# Editing a nanobody against a Streptomyces phosphopantetheine-binding protein

The target, a phosphopantetheine-binding protein from Streptomyces: MPLNSARFELTQVRADILSLLGEHIPVQEGVPDDEDLSARGLTSMAIVALIYSIEDHFEVEIPESQMQLRNFLTVKGITEIVLANQR

The starting nanobody, numbered sequentially along its chain: EVQLVESGGGLVQPGGSLRLSCAASGRTSRINEMGWFRQAPGKGRELVASISTRDGSTYYPDSVEGRFTISRDNAKRMVYLQMNSLRAEDTAVYYCAALISLGGSPLQLYWGQGTQVTVSS

In silico complex, binder last:
Amino acid sequence: MPLNSARFELTQVRADILSLLGEHIPVQEGVPDDEDLSARGLTSMAIVALIYSIEDHFEVEIPESQMQLRNFLTVKGITEIVLANQR
Amino acid sequence: EVQLVESGGGLVQPGGSLRLSCAASGRTSRINEMGWFRQAPGKGRELVASISTRDGSTYYPDSVEGRFTISRDNAKRMVYLQMNSLRAEDTAVYYCAALISLGGSPLQLYWGQGTQVTVSS
């Protein structure tokens, strides 16, 4: 199965994640992939909201075992979770 | 275990107000954050307000800021959502949520059954 025909590409996934994050924190000046998003004001409950937005947008189901706050503190971490749970 | 029970939903005209209540029971001492989500037909759940149980700080998305206010009463184990200047687009089922988050462990998220809010003339 071609990767692109069944999955979102890394660049597009990261761009979409930044768009979803923008509903909760400022992202206009760019967000380094490894920046701690809690420093920009991302709260624990906003992370829950983000998880639901991610599942809806990417049509993925994130396993409960991966729903740890530390997994969602950076753009890199969020991107890796989405890529890992695409089919 | 944590149990959450919402109340206060109903039918209201545009521009009106409603106050939602959420009663928490069970092992509530470990709750880090409480909040309100809403879900309109055919849409996903959307966070509309949250409050930290540690320092009382609050968060609101732009769509409701200035119109909705979350508050809590620790003694009664209650969380409230005051909704003012209601609009048709606020029509949804509103859910109370409680979050227990321990470092290294998966999120423990608890939901109430929901209460319907309908804004219609």
């Amino acid at each position: 199965m071609p990767l692109n025909s069944a999955r979102f590409e890394l660049t597009q996934v990261r761009a979409d994640i930044l768009s979803l994050l923008g509903e909760h924190i400022p992202v206009q000046e760019g967000v380094p992939d490894d920046e701690d998003l809690s420093a920009r004001g991302l709260t624990s409950m906003a992370i829950v909201a983000l998880i639901y937005s991610i599942e809806d947008h990417f049509e993925v189901e994130i396993p409960e075992s991966q729903m740890q706050l530390r997994n969602f503190l950076t753009v890199k971490g969020i991107t890796e979770i989405v890529l890992a749970n695409q089919r | 275990e944590v149990q959450l029970v919402e109340s206060g939903g109903g039918l209201v005209q545009p521009g009106g107000s409603l106050r939602l209540s959420c009663a928490a029971s069970g092992r509530t001492s470990r709750i880090n954050e409480m909040g309100w989500f809403r879900q309109a037909p055919g849409k996903g759940r959307e966070l509309v307000a949250s409050i930290s149980t540690r320092d009382g700080s609050t968060y609101y998305p732009d769509s409701v800021e200035g119109r909705f206010t979350i508050s809590r009463d620790n003694a009664k184990r209650m969380v409230y959502l005051q909704m003012n200047s209601l609009r048709a687009e606020d029509t949804a089922v509103y859910y109370c949520a409680a979050l227990i988050s321990l470092g290294g462990s998966p999120l423990q998220l608890y939901w109430g059954q929901g209460t319907q809010v309908t804004v219609s003339s």

Every structure and outcome here is a computed prediction, not a laboratory measurement.

## Ser29 to Phe

Q: What happens to binding in the Ser29 to Phe variant?

A: It likely goes down. Neither side chain at this CDR1 position keeps in contact with the target, so the contacts don't explain the loss. The starting nanobody remains the template, the design on which further edits are made.

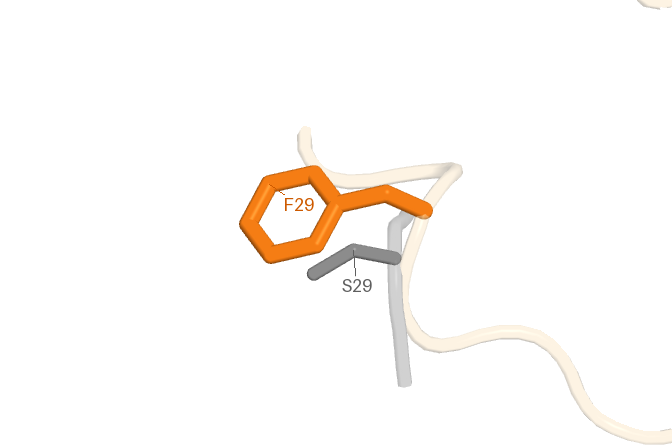
Ser29 to Phe, with the old side chain gray and the new one orange; target residues, blue in close-ups, are too distant to appear. Dashes in these pictures mark polar contacts in a single prediction; a bond that most other predictions lack is treated as absent in the text.

## Leu99 to His, Ser105 to Asp

Q: What's the effect of these CDR3 edits on binding?

A: Neutral, by prediction, so the template stays. Leu99 rests against the target's Ser44 and Val48, while the more polar His keeps only Ser44. Position 105 stays peripheral. New contacts, including a hydrogen bond from binder Glu33 to target Thr43, may offset the losses.

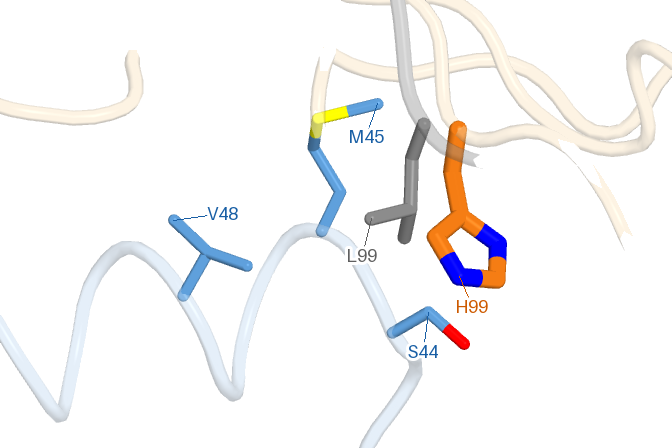
Leu99 to His, with target Ser44, Met45 and Val48.

## Ser101 to Ile

Q: Tell me whether this CDR3 edit affects how the nanobody binds.

A: It seems to: predicted binding improves, and this variant becomes the template. Both residues touch the target's Leu69, but Ile offers a larger, nonpolar surface that probably suits leucine better. Binder Leu99 also reaches target Met45, although Trp111 loses its hydrogen bond to target Tyr52.

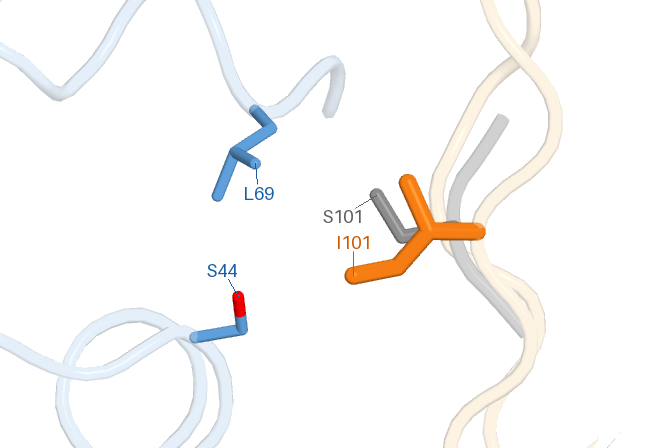
Ser101 to Ile, with target Ser44 and Leu69.

## Leu109 to Tyr

Q: What happens to binding with Tyr at this CDR3 position?

A: It likely goes down, and the edit is dropped. Tyr keeps Leu's contact with target Val48 and adds Met67, while binder Trp111 regains its bond to Tyr52. The added contacts don't explain the decline, though the ring may be an awkward fit.

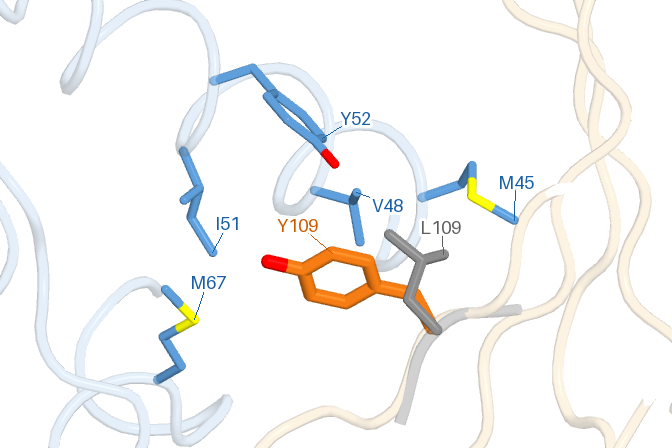
Leu109 to Tyr, with target Val48, Tyr52 and Met67 among its neighbors.

## Met34 to Val, Gly103 to Glu, Leu109 to Ile

Q: How do these edits affect binding?

A: Positively, in the prediction, and all three enter the template. Position 34 in CDR1 still only grazes target Met45, position 103 in CDR3 has no lasting contact, and Ile109 meets target Val48 as Leu did. The contacts reveal neither why this helps nor which edit matters.

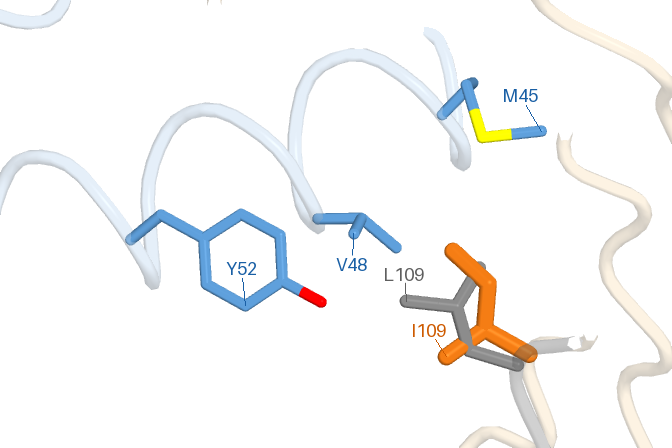
Leu109 to Ile, with target Met45, Val48 and Tyr52.

## Glu33 to Leu

Q: Does this CDR1 edit affect binding?

A: It seems to: predicted binding weakens greatly, so Glu stays. Glu33 hydrogen-bonds to the backbone of target Ser44 and Met45, where a helix begins and exposed NH groups typically welcome a carboxylate. Leu still touches Met45 but cannot accept those bonds, which probably explains the loss. Binder Tyr59 also loses its bonds to target Glu23 and His24.

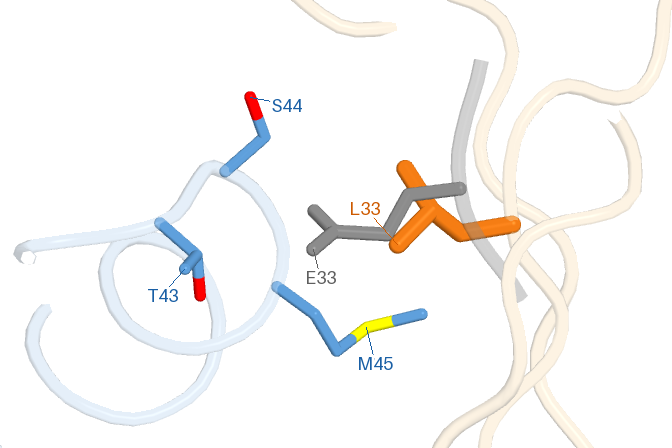
Glu33 to Leu, with target Thr43, Ser44 and Met45.

## Ile31 to Val, Leu107 to Phe

Q: What happens to binding in this variant?

A: It likely goes up, giving a new template. In CDR3, Leu107 touches target Leu69 and forms a backbone-to-backbone hydrogen bond with Met67. Phe keeps both and spreads across the target's hydrophobic Val48, Ile51 and Met67. Position 31 in CDR1 has no stable contact either way, so the ring is the likelier cause, though it is not tested alone.

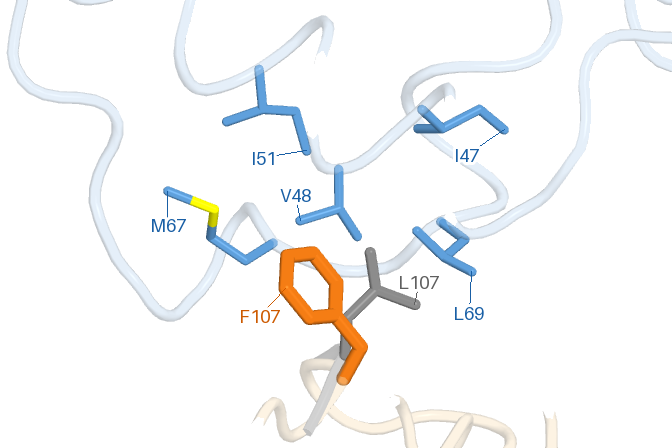
Leu107 to Phe, with target Ile47, Val48, Ile51, Met67 and Leu69.

## Glu33 to His, Leu99 to Asn

Q: What's the effect of this pair on binding?

A: Strongly negative, by prediction, and the template stands. The variant cannot be placed reliably on the target, so its contacts are unknown. Giving up both Glu33's carboxylate and Leu99's nonpolar cover of target Met45 and Val48 is a plausible cause.

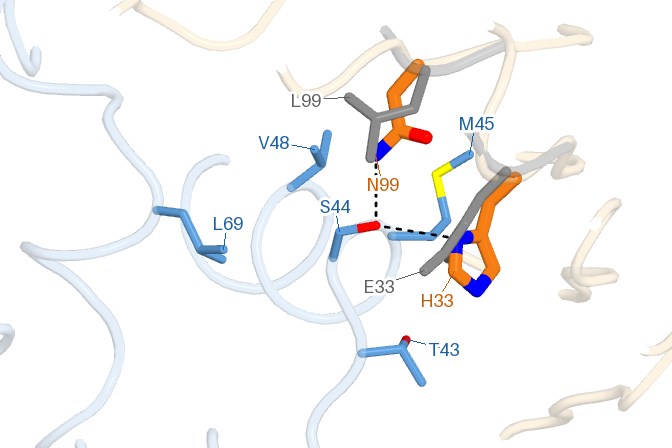
Glu33 to His and Leu99 to Asn, with target Ser44, Met45 and Val48 among the residues shown.

## Glu33 to Gly, Ser50 to Asn, Leu99 to Val

Q: Tell me whether these edits change binding.

A: They seem to: predicted binding falls sharply, and none is kept. Val99 retains Leu's partners, and Asn50 in CDR2 still touches target Met45 while adding a hydrogen bond to Thr43. Gly33, however, has no side chain to bond with the target backbone, making it the main suspect.

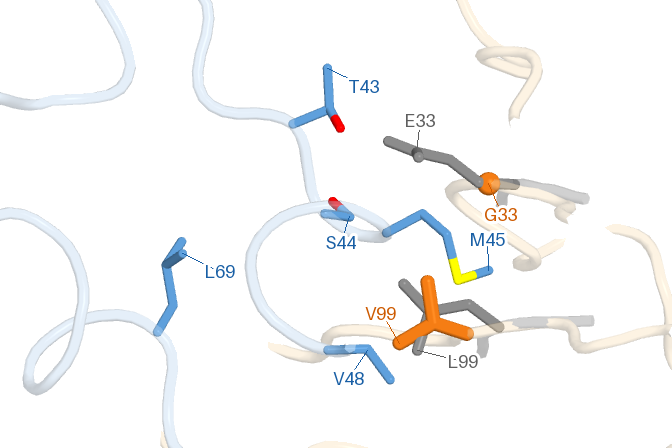
Leu99 to Val and Glu33 to Gly, with target Thr43, Ser44, Met45, Val48 and Leu69.

## Pro106 to Met, Phe107 to Trp

Q: What happens to binding with these neighboring CDR3 edits?

A: It likely goes down, leaving the template unchanged. Pro106 lies against target Glu64, Ser65 and Met67, whereas Met only skims Met67 and Gln68. Trp107 covers Phe's patch but loses the backbone bond to Met67. New backbone bonds to target Leu69 and Arg70 suggest the loop shifts, and either edit could be responsible.

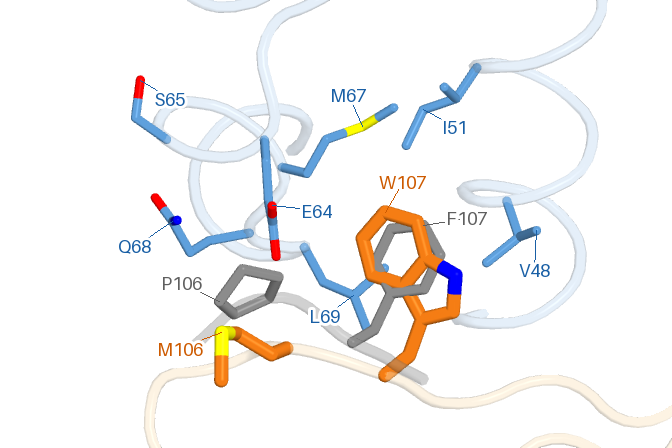
Phe107 to Trp and Pro106 to Met, with target Val48, Ile51, Glu64, Ser65 and Met67 among their neighbors.

## Glu33 to Lys, Ser105 to Glu, Phe107 to Leu

Q: What's the effect on binding, in brief?

A: Very negative, as modelled, so the edits are discarded. Lys33 hydrogen-bonds to target Ser44, but its positive amine cannot replace the carboxylate at the backbone. Leu107 gives up the ring's packing against target Val48, Ile51 and Met67, and position 105 stays marginal. Both losses probably contribute.

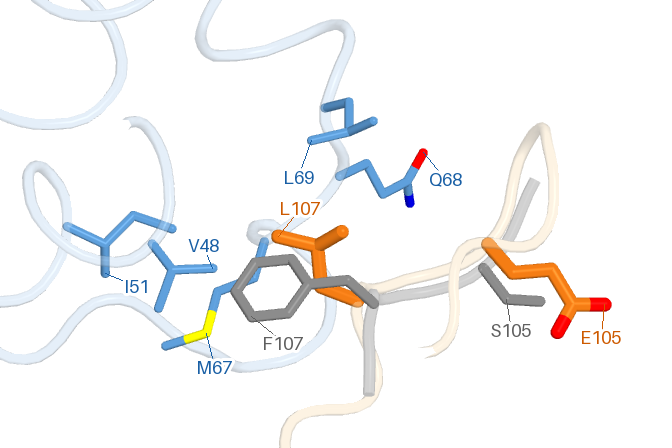
Phe107 to Leu and Ser105 to Glu, with target Val48, Ile51, Met67, Gln68 and Leu69.

## Ile101 to Gly, Ile109 to Pro

Q: Do these CDR3 edits affect binding?

A: They appear to: predicted binding is much weaker, and neither is kept. Gly101 abandons target Leu69. Pro109 rests on target Val48, which Ile only brushes in this template, but adding a flexible glycine and a rigid proline may also disturb the loop's shape.

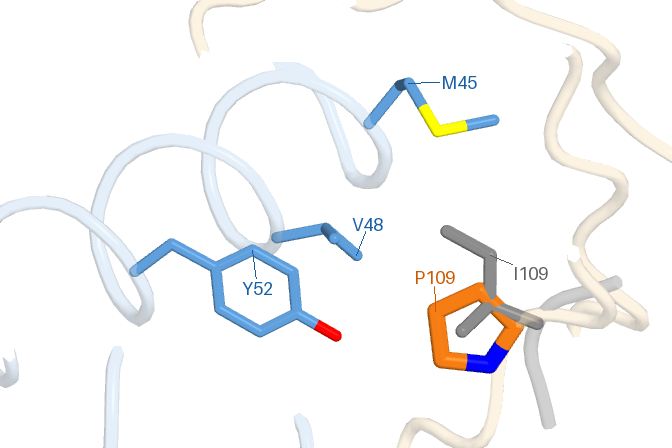
Ile109 to Pro, with target Met45, Val48 and Tyr52.

## Ala97 to Lys, Leu99 to Ser, Ile101 to Tyr

Q: What happens to binding in this CDR3 variant?

A: It likely drops steeply, so the template holds. Ala97 scarcely reaches target Met45, while Lys extends to hydrogen-bond with Tyr52. Tyr101 keeps contact with target Leu69. Ser99 bonds to target Ser44 but leaves Met45 and Val48, suggesting that the polar gains don't repay the lost hydrophobic packing.

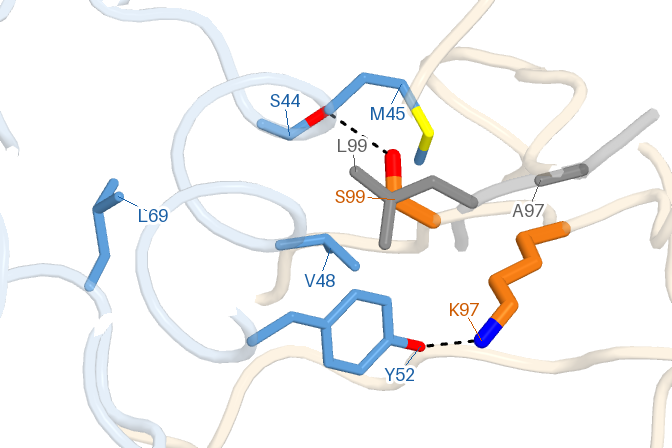
Leu99 to Ser and Ala97 to Lys, with target Ser44, Met45, Val48, Tyr52 and Leu69.

## Ser50 to Ile, Phe107 to Asn

Q: What's the effect of these two edits on binding?

A: Markedly negative, by prediction, and both are dropped. No dependable arrangement of the complex emerges. Ile may crowd target Met45 where the small Ser50 fits, and polar Asn is probably a poor match for the hydrophobic patch under Phe107.

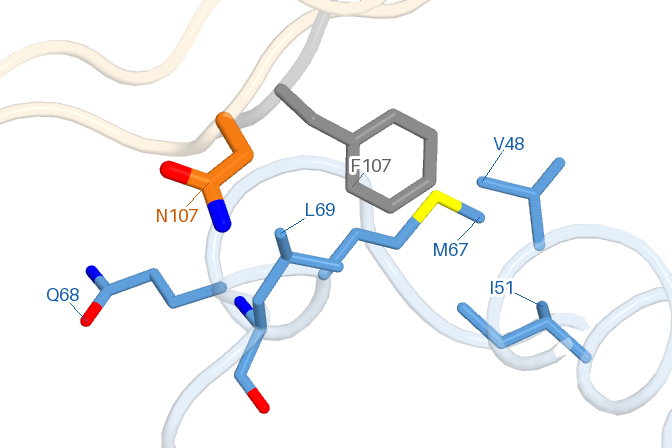
Phe107 to Asn, with target Val48, Ile51, Met67, Gln68 and Leu69.

## Val34 to Ala, Ser105 to Lys, Pro106 to Phe

Q: Tell me whether binding responds to these edits.

A: It seems to: predicted binding weakens greatly, and the template stays. Position 34 remains marginal. Phe106 trades proline's contacts with target Glu64, Ser65 and Met67 for Gln68. Lys105 gains a backbone bond to target Leu69 while binder Phe107 loses its own to Met67, echoing the shift seen when Met replaces Pro106.

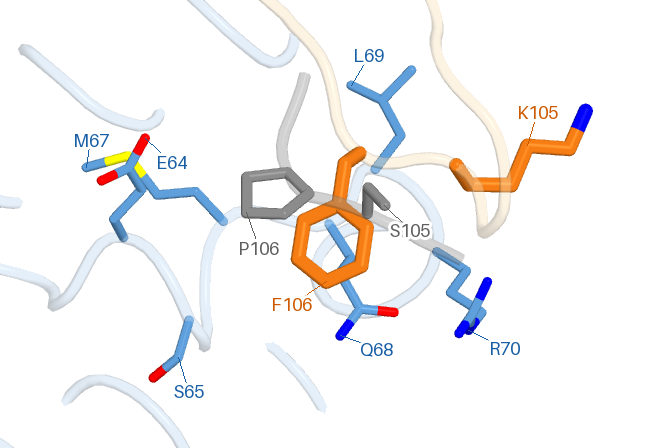
Pro106 to Phe and Ser105 to Lys, with target Glu64, Ser65, Met67, Gln68, Leu69 and Arg70.

## Leu99 to Trp, Glu103 to Gly, Phe107 to Leu

Q: What happens to binding with this CDR3 combination?

A: It likely plunges, and nothing carries forward. The binding geometry is too uncertain to read contacts from. Trp may be too bulky for Leu99's place by target Ser44, Met45 and Val48, while position 107 loses its ring. Glu103 has no lasting contact to lose.

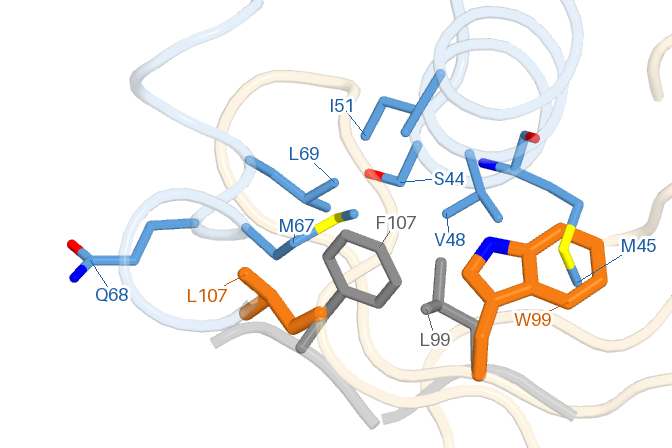
Phe107 to Leu and Leu99 to Trp, laid onto the template's pose, with target Ser44, Met45, Val48, Ile51 and Met67 among the residues shown.

## Tyr59 to Asn, Leu99 to Ser, Ser105 to Ile

Q: Briefly, what's the effect on binding?

A: Strongly negative in the prediction, so the template is retained. Tyr59 in CDR2 hydrogen-bonds to target His24, which the shorter Asn fails to reach. Ser99 again swaps nonpolar packing for a bond to target Ser44, and Ile105 makes no stable contact. The first two edits are the likelier causes.

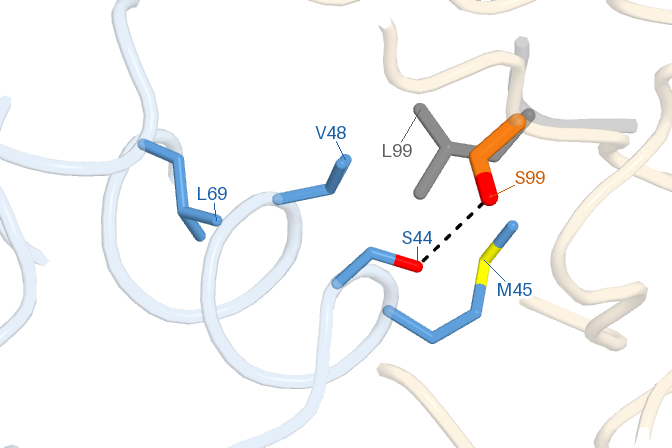
Leu99 to Ser, with target Ser44, Met45, Val48 and Leu69.

## Val34 to Thr, Phe107 to Leu

Q: Does this pair affect how the nanobody binds?

A: It seems to: predicted binding weakens, and the edits are dropped. Thr34 grazes target Met45 just as Val does. Leu107 keeps the backbone bond and the contact with target Leu69 but stops packing against Val48, Ile51 and Met67, which again points to the ring's value.

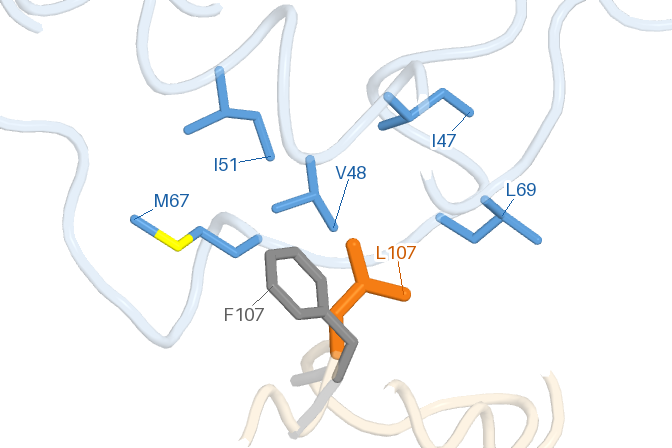
Phe107 to Leu, with target Ile47, Val48, Ile51, Met67 and Leu69.

## The resulting design

The best design carries Ile31 to Val, Met34 to Val, Ser101 to Ile, Gly103 to Glu, Leu107 to Phe and Leu109 to Ile. Its interface is confidently modelled, and its predicted binding is far better than the starting nanobody's.

Its sequence: EVQLVESGGGLVQPGGSLRLSCAASGRTSRVNEVGWFRQAPGKGRELVASISTRDGSTYYPDSVEGRFTISRDNAKRMVYLQMNSLRAEDTAVYYCAALIILEGSPFQIYWGQGTQVTVSS

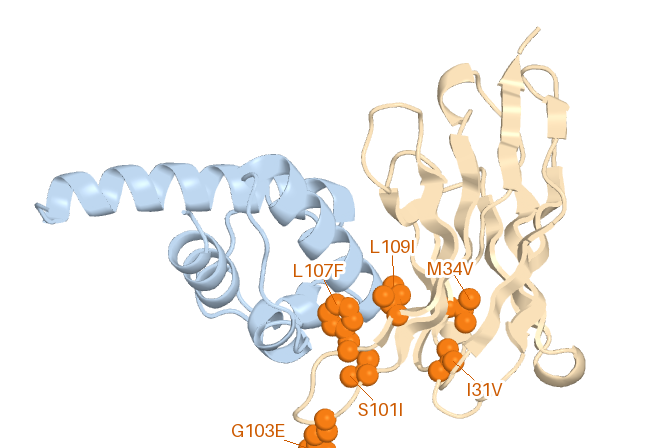
The whole final complex, with the target pale blue, the nanobody pale orange and the changed side chains as orange spheres.

## What this target wants

The predictions favor a carboxylate at binder position 33, bonded to the backbone of target Ser44 and Met45. Every variant replacing this Glu fares far worse, including the one that changes nothing else.

They also favor nonpolar side chains over the target's hydrophobic surface: Leu99 on Met45 and Val48, Ile101 on Leu69, and Phe107 across Val48, Ile51, Met67 and Leu69. Pro106 appears to help hold the backbone bond between Phe107 and target Met67. Of these positions, only 101 is tested alone.

Supporting contacts come from the binder's framework, with Phe37 and Leu47 on target Met45 and Ala49, and Trp111 on Tyr52. In CDR2, Ser50 meets target Met45 and Tyr59 bonds to His24.

The predictions argue against Tyr at binder position 109 and, less directly, against Ser, Asn or Trp at 99, Gly at 101, losing Pro106, and shrinking or enlarging Phe107. Extra contacts alone are a poor guide, since several variants gain hydrogen bonds yet are predicted to bind more weakly.